Q: Which surface of the target, bacteriophage lambda NinG protein, does this nanobody cover?
Target: MSTNKLKSRLDTVFAMFVRLRDALPGGAFKCISCGRLLPFEQSDCGHYINRQHMATRFNEKNCNAQCRKCNRFDEGNIQGYRRGLIAKYGEPTVLMLEAMKNQINKISDFEYRAMIDYYRKEVKRLKKEKLIR
Starting nanobody: QVQLVESGGGSVQPGESLRLSCQASGRISSFDIVAWYRQAPGKQRELVARIFDDGSTLYGDSAWGRFTISRDNTRNTVYLQMTSLNVEDTAVYYCNGIKDDPRNPNQVKEYWGRGTQVTVSS

Folding the sequences together gives this model.
């Protein structure tokens, strides 16, 4: 399997992990950027630092549940996202993410496979814990 | 203290219909999500139906096509209309309410009723 196919597979499973991690009771989530409480099925995995930056692409704090309006139509609502991250993790974490974006992060095929396996297990666990299919 | 109170449970024969009602001690419209769950003896509690404040709904696998959740803010009530009931629908049915907690971004406030028994037997 090529490195690009491994990266795409990790993108898929990691996005589901992020959405499930941020899922709340009642089959809901709160959008990181606008704060709306919406159905889980309407969540995206939104990246604060753009996903092109490999240092933060699979960073668990850089990726949060985001509604489709904010992620797809409002160019990620970056101002709202930053405020949401500060409320969730504090400003020092946000400053760290911003400083990381230009770091080089080369992920080996072995590391991709390890992360894919890890997040597949986490997705299975979270679906059961939160009663989401 | 906020309370959710279910009513409309009872005993029916297979194929019959039943409508459950859920009311709040305050306004039902103050909840962002209202849902029905059920639990049969020895089984895990399962989702039956959800309704969001924008009117959108979601149904559990066992309820799909047979049950309808609706909200009437004028009557301060959320309903579960159940049709084509069968013996596997025998359970205690619980009303569940979710309120947003804007001060705590990773939390919601969750409320449960005490449940109403539905028994389907021939």
């Amino acid at each position: 399997m090529s490195t690009n196919k491994l990266k795409s597979r990790l993108d898929t499973v990691f996005a589901m992990f992020v959405r499930l991690r941020d899922a709340l009771p009642g089959g809901a989530f709160k959008c990181i950027s606008c704060g709306r409480l919406l159905p889980f099925e309407q969540s995206d995995c939104g990246h604060y630092i753009n996903r092109q930056h490999m240092a933060t692409r699979f960073n668990e704090k850089n990726c949060n549940a985001q509604c489709r309006k904010c992620n797809r139509f409002d160019e990620g609502n970056i101002q709202g996202y930053r405020r949401g991250l500060i409320a969730k993790y504090g400003e020092p974490t946000v400053l760290m993410l911003e400083a990381m974006k230009n770091q080089i992060n080369k992920i080996s095929d072995f590391e991709y496979r390890a992360m894919i396996d890890y997040y597949r297990k986490e997705v299975k666990r979270l679906k059961k814990e939160k009663l989401i299919r | 203290q906020v309370q959710l109170v279910e009513s409309g449970g009872g005993s029916v024969q297979p194929g019959e219909s039943l409508r459950l009602s859920c009311q709040a001690s305050g306004r039902i419209s103050s909840f962002d999500i209202v849902a029905w769950y059920r639990q049969a003896p020895g089984k895990q509690r399962e989702l039956v139906a959800r309704i969001f404040d924008d009117g959108s709904t979601l149904y559990g696998d066992s309820a799909w096509g047979r049950f309808t959740i609706s909200r009437d803010n004028t009557r301060n009530t959320v309903y579960l209309q159940m049709t084509s009931l069968n013996v596997e629908d025998t359970a205690v049915y619980y009303c569940n309410g979710i309120k947003d907690d804007p001060r705590n971004p990773n939390q919601v406030k969750e409320y449960w009723g005490r449940g109403t028994q539905v028994t389907v037997s021939s």

A: It covers the Leu24–Gly27 loop and strand residues Lys30 and Leu37–Pro39, reaching out to Glu41, helical Lys88 and Arg133. Numbering is sequential along each chain, not by an antibody scheme. All structures and binding changes here are computed, and none is confirmed by measurement.

Q: Each step mutates the binder's best version so far, the reference. Its CDR2 Arg50 lies against target Gly26 and hydrogen-bonds to that backbone. Is R50Q an upgrade?

A: No, a predicted downgrade, with no reliable pose. Glutamine is shorter and uncharged, so it may not reach the loop as well.

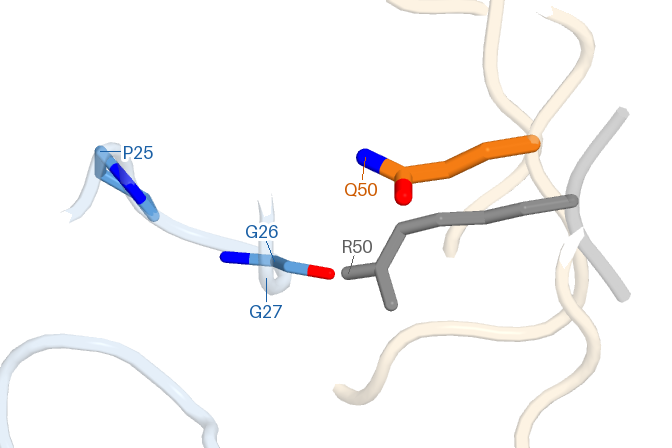
R50Q beside target Pro25, Gly26 and Gly27, with the old side chain gray, the new one orange and target residues blue. Only one of the repeated predictions is pictured each time, with dashes for its possible hydrogen bonds; the text follows the consensus of the predictions, so the two can differ.

Q: CDR1 Ile33 rests on target Leu37. What's the likely effect of I33Q?

A: Likely a loss in binding. The pose becomes uncertain, perhaps because a polar side chain replaces a hydrophobic contact this design relies on.

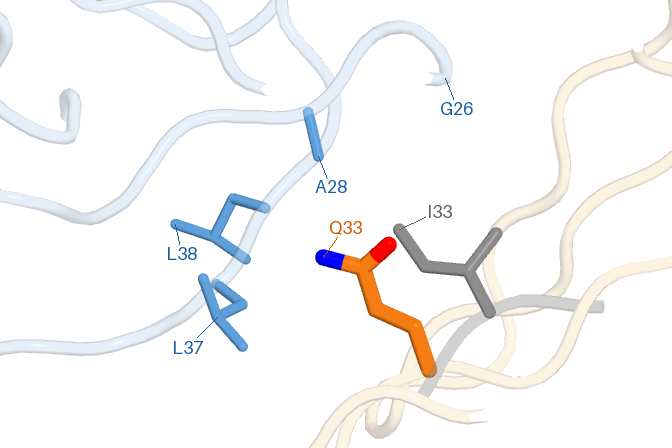
I33Q with target Gly26, Ala28, Leu37 and Leu38.

Q: CDR2 Phe52 sits against target Leu38 and Pro39, and CDR3 Asn104 grazes target Lys30. Would you expect F52D+N104L to loosen the binder's hold?

A: Yes, it is predicted to loosen, and no clear pose emerges. Aspartate seems ill suited to that nonpolar patch, but either mutation could be responsible.

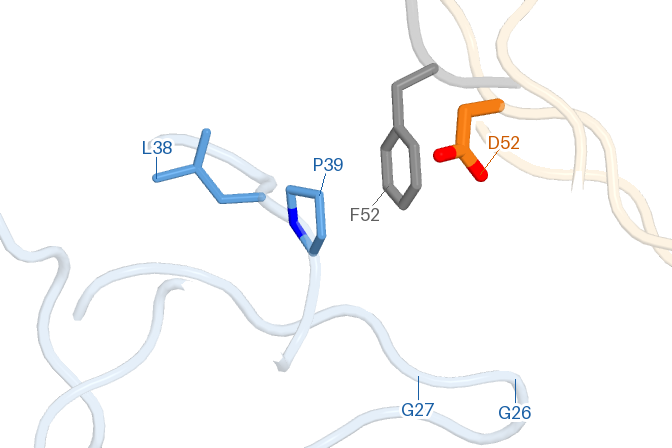
F52D with target Gly26, Gly27, Leu38 and Pro39.

Q: Take Asn104 alone, with its light touch on target Lys30. Is binding preserved, improved or reduced following N104D?

A: Reduced, in the prediction, without a dependable pose. An acid near lysine sounds attractive, and the contacts don't explain the loss.

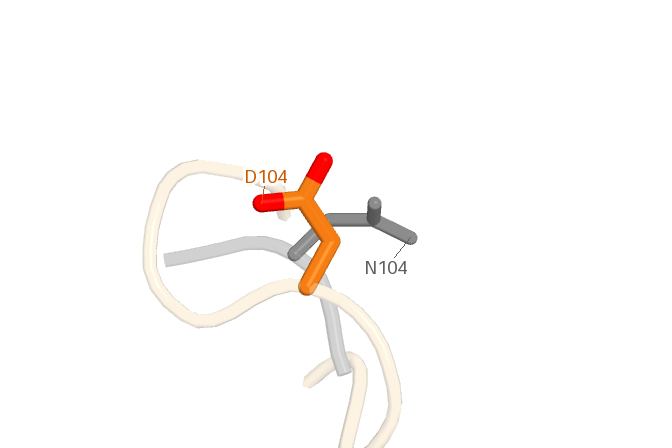
N104D, with no target residue close enough to draw.

Q: CDR3 Asn106 leans on target Lys88. Does the N106S variant bind more tightly than the reference?

A: No, predicted binding is essentially unchanged, so Asn106 stays. Serine only brushes target Leu24 and Lys88, suggesting that asparagine's contact contributes little.

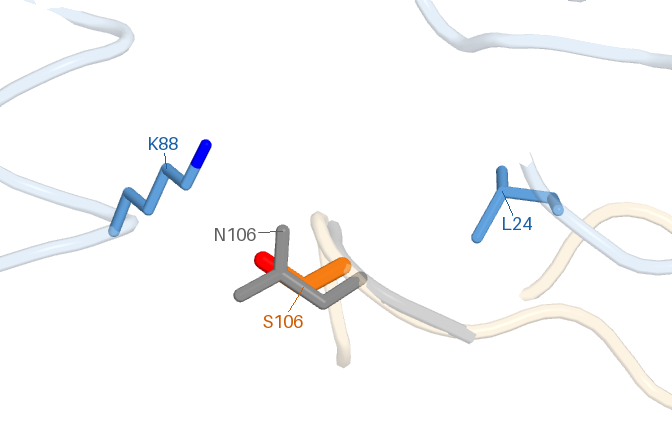
N106S with target Leu24 and Lys88.

Q: Back to binder Ile33, on target Leu37. What's the effect of I33A?

A: Negative, as modelled, with no trustworthy pose. Alanine is nonpolar but probably too small to maintain the contact.

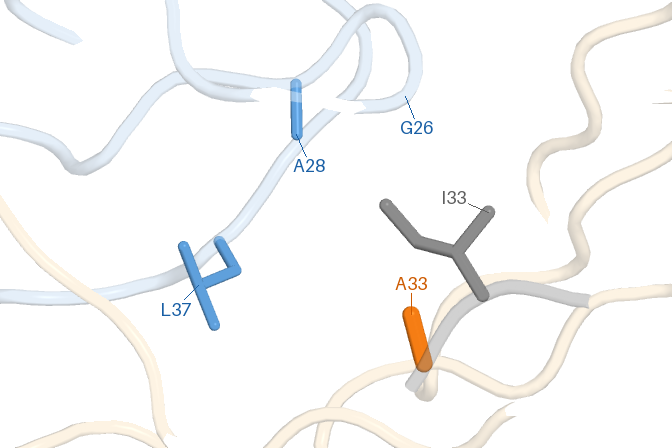
I33A with target Gly26, Ala28 and Leu37.

Q: CDR3 Pro105 skims target Lys30 and Ala87. Is P105L an upgrade?

A: Yes, a predicted upgrade, and it becomes the reference. Leucine settles against target Lys30 and Gly84, although binder Asn106 loses its packing with Lys88. The longer side chain may fill space between strand and helix, and removing proline may also relax the loop.

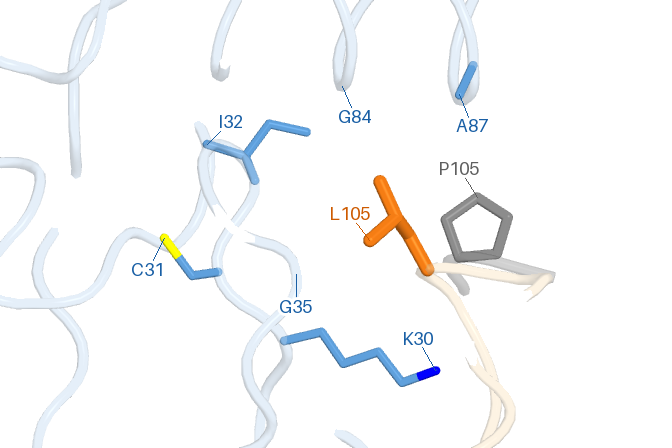
P105L with target Lys30, Cys31, Ile32, Gly35, Gly84 and Ala87.

Q: CDR3 Glu110 lies against target Pro25. What's the likely effect of E110I?

A: Likely a large loss in binding, leaving no credible pose. That single contact hardly explains it, though branched isoleucine may fit poorly or disturb the base of CDR3.

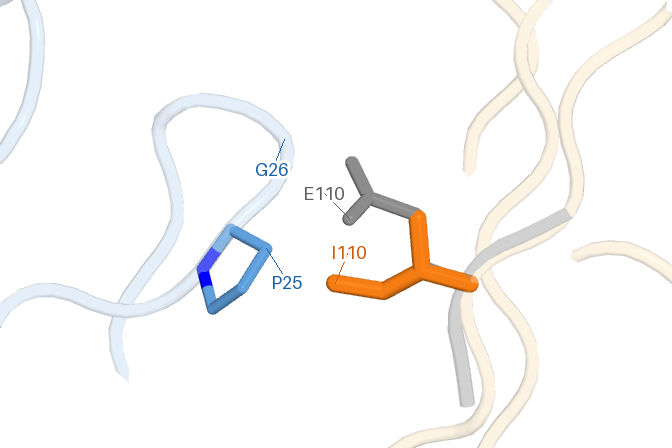
E110I laid onto the earlier design's pose, with target Pro25 and Gly26.

Q: CDR2 Asp54 has no consistent target contact, and CDR3 Pro102 just reaches target Lys30. Would you expect D54N+P102I to loosen the hold?

A: Yes, the modelled hold loosens. Asn54 grazes target Arg36, Leu38, Pro39 and Gln42, while Ile102 makes no lasting contact. Binder Phe52, Ser56 and Leu105 gain contacts with target Leu38, Gln42 and Ala87 respectively. But binder Leu58 leaves Glu41, and binder Ile98 leaves Pro25 and Gly26. Those losses may outweigh the gains, and neither mutation can be singled out.

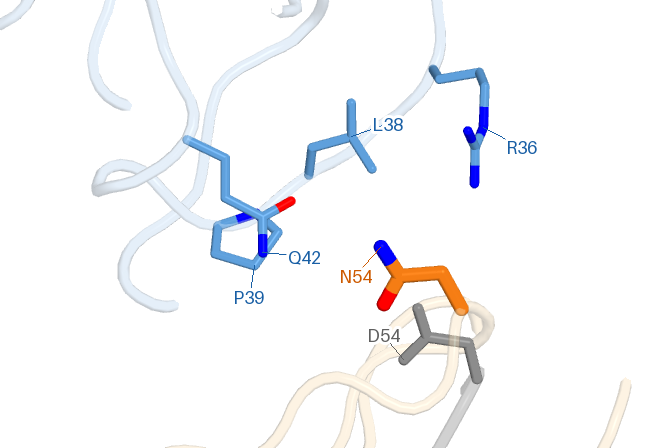
D54N with target Arg36, Leu38, Pro39 and Gln42.

Q: CDR1 Asp32 rests against target Leu37. Is binding preserved, improved or reduced following D32F?

A: Improved, by prediction, so the reference now carries P105L+D32F. The ring spreads across target Leu37, Leu38 and Pro39, a nonpolar stretch that plausibly prefers it to a charge. Binder framework Tyr37 also meets target Leu131, while binder Leu105 loses its packing with Lys30 and Gly84.

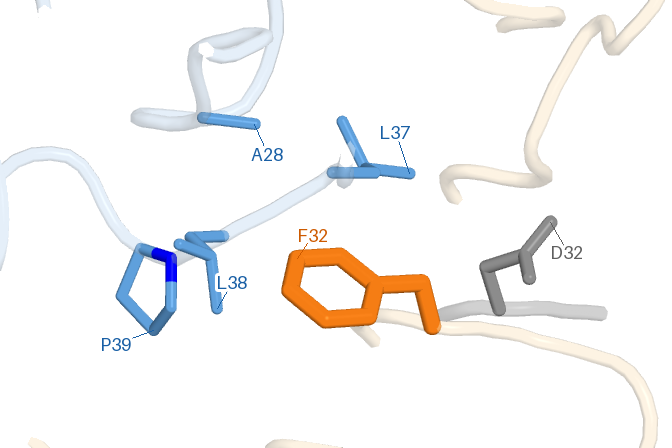
D32F with target Ala28, Leu37, Leu38 and Pro39.

Q: The backbone of CDR3 Asp101 hydrogen-bonds to target Lys30. Does the D101P variant bind more tightly than the reference?

A: No, predicted binding is far weaker, and the pose is unresolved. Losing aspartate or adding proline's rigid ring may change the loop shape that presents this backbone.

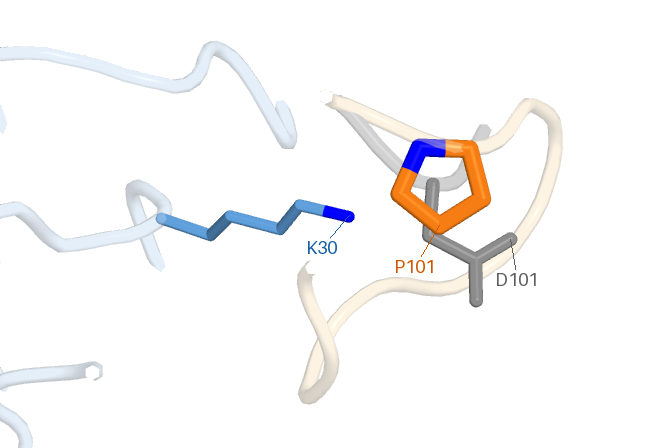
D101P with target Lys30.

Q: In CDR3, Gln107's backbone bonds to target Lys30, and Val108 nestles among target Leu24, Pro25 and Leu37. What's the effect of Q107Y+V108W?

A: Negative, and strongly so in the prediction, with no convincing pose. Tryptophan may overfill valine's niche, but tyrosine's share is unknown.

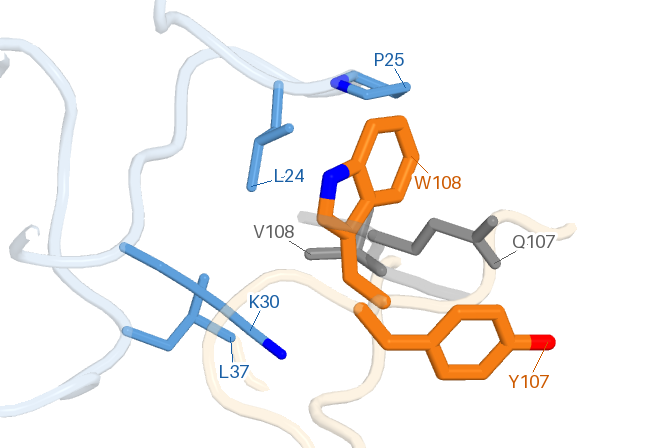
Q107Y+V108W laid onto the earlier design's pose, with target Leu24, Pro25, Lys30 and Leu37.

Q: CDR3 Ile98 covers target Pro25 and Gly26, and binder Asp101 has its backbone bond to Lys30. Is I98M+D101L an upgrade?

A: No, a large predicted downgrade, with no settled pose. A second loss on replacing Asp101 hints that aspartate supports the loop, though methionine may contribute too.

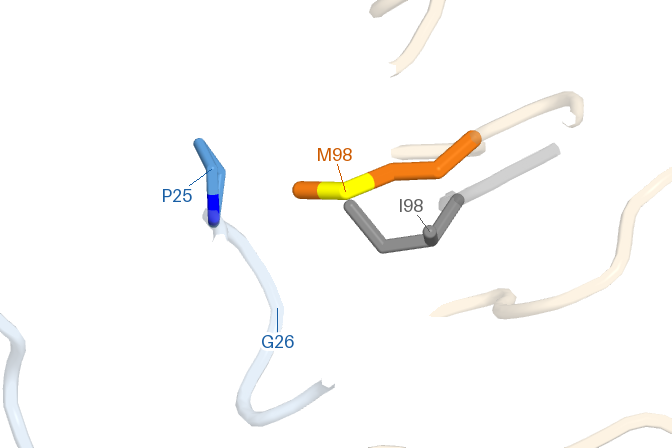
I98M with target Pro25 and Gly26.

Q: Binder Ile33 now only brushes target Gly26, Gly27 and Ala28, while binder Asp101 still bonds to Lys30. What's the likely effect of I33E+D101P?

A: Likely a large loss in binding, and the pose is unclear. D101P does that alone, so this says little about glutamate at 33.

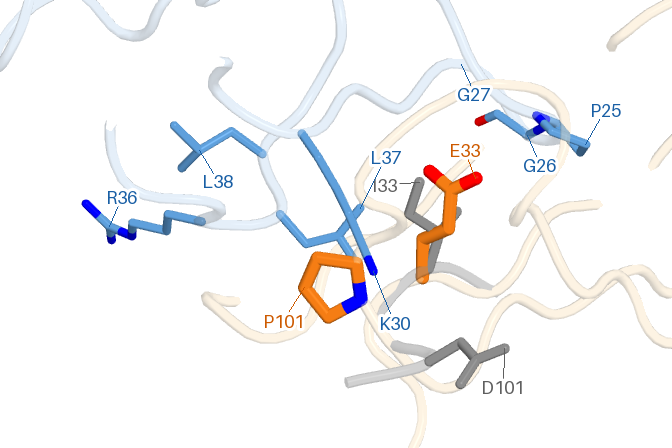
I33E+D101P laid onto the earlier design's pose, with target residues including Gly26, Lys30 and Leu37.

Q: CDR3 Asp100 forms a salt bridge with target Lys30 and touches target Leu37. Would you expect D100W to loosen the hold?

A: Yes, greatly, according to the prediction, which offers no reliable pose. Tryptophan cannot keep the charge pair and probably crowds the site.

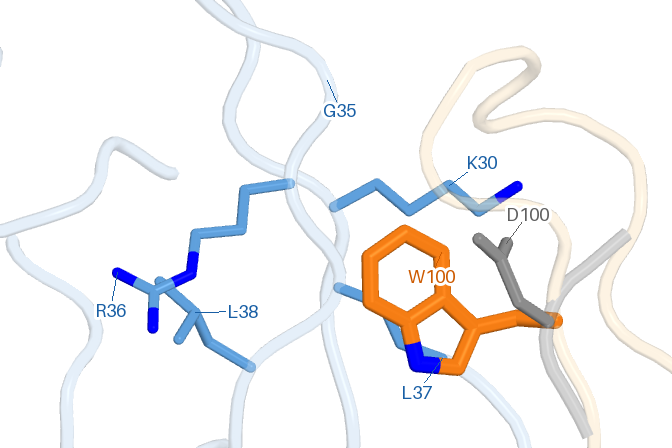
D100W laid onto the earlier design's pose, with target Lys30, Gly35, Arg36, Leu37 and Leu38.

Q: Binder Ile33 skims target Gly26 through Ala28, and binder Asn106 grazes target Leu24. Is binding preserved, improved or reduced following I33Q+N106L?

A: Improved, as computed, and both are kept. Gln33 hydrogen-bonds to target Gly26's backbone, and Leu106 lies against target Lys88, presumably along its hydrocarbon stem. Binder Arg50 gains a salt bridge with target Glu41, and binder Leu105 returns to Gly84.

I33Q alone was unfavorable in the starting design. With Phe32 now covering target Leu37, position 33 may be free to turn polar. Alternatively, Leu106 may supply the gain, since the two are not separated here.

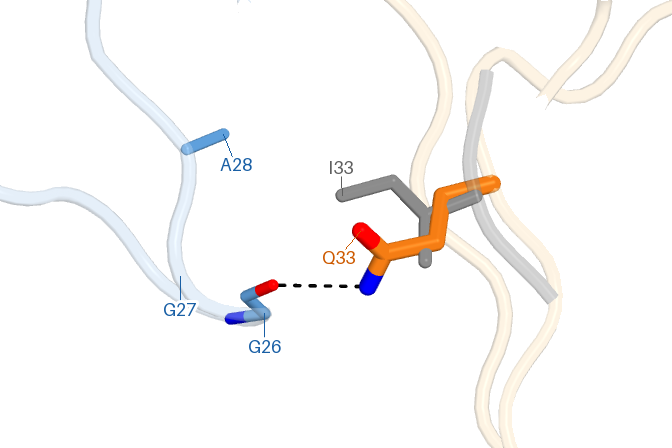
I33Q with target Gly26, Gly27 and Ala28.

Q: Which design is best overall?

A: The one carrying D32F+I33Q+P105L+N106L. It is predicted to bind far better than the start, with a confidently modelled interface.
Final nanobody: QVQLVESGGGSVQPGESLRLSCQASGRISSFFQVAWYRQAPGKQRELVARIFDDGSTLYGDSAWGRFTISRDNTRNTVYLQMTSLNVEDTAVYYCNGIKDDPRNLLQVKEYWGRGTQVTVSS

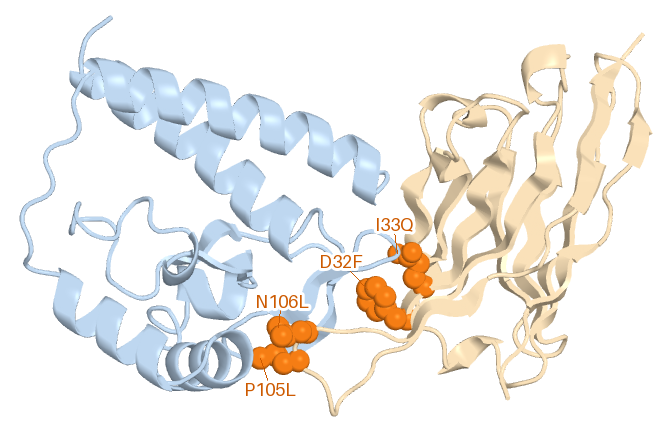
The whole final complex, with the target pale blue, the binder pale orange and side chains that differ from the start as orange spheres.

Q: What does this target want from a binder?

A: The predictions favor nonpolar cover for target Leu37–Pro39, supplied by binder Phe32 and Phe52. Around target Lys30, they favor the acid of binder Asp100 and backbone hydrogen bonds from Asp101, Asn104 and Gln107. The target's Leu24–Gly26 stretch is met by compact binder Ile98 and Val108, along with Glu110.

Leucine at binder 105 suits the helix at target Gly84. Leucine at 106 and glutamine at 33 are supported only together, with Phe32 and Leu105 present. Binder Arg50 and Asp61 pair with target Glu41 and Arg133, while framework Tyr37 and Arg45 rest on target Leu131.

The predictions argue against glutamine at binder 50, tryptophan at 100, proline at 101, aspartate at 104, isoleucine at 110, and giving up Ile33 while it still packs against target Leu37. An acid at 52 and aromatics at 107 and 108 also look unfavorable, though that evidence comes only from paired mutations.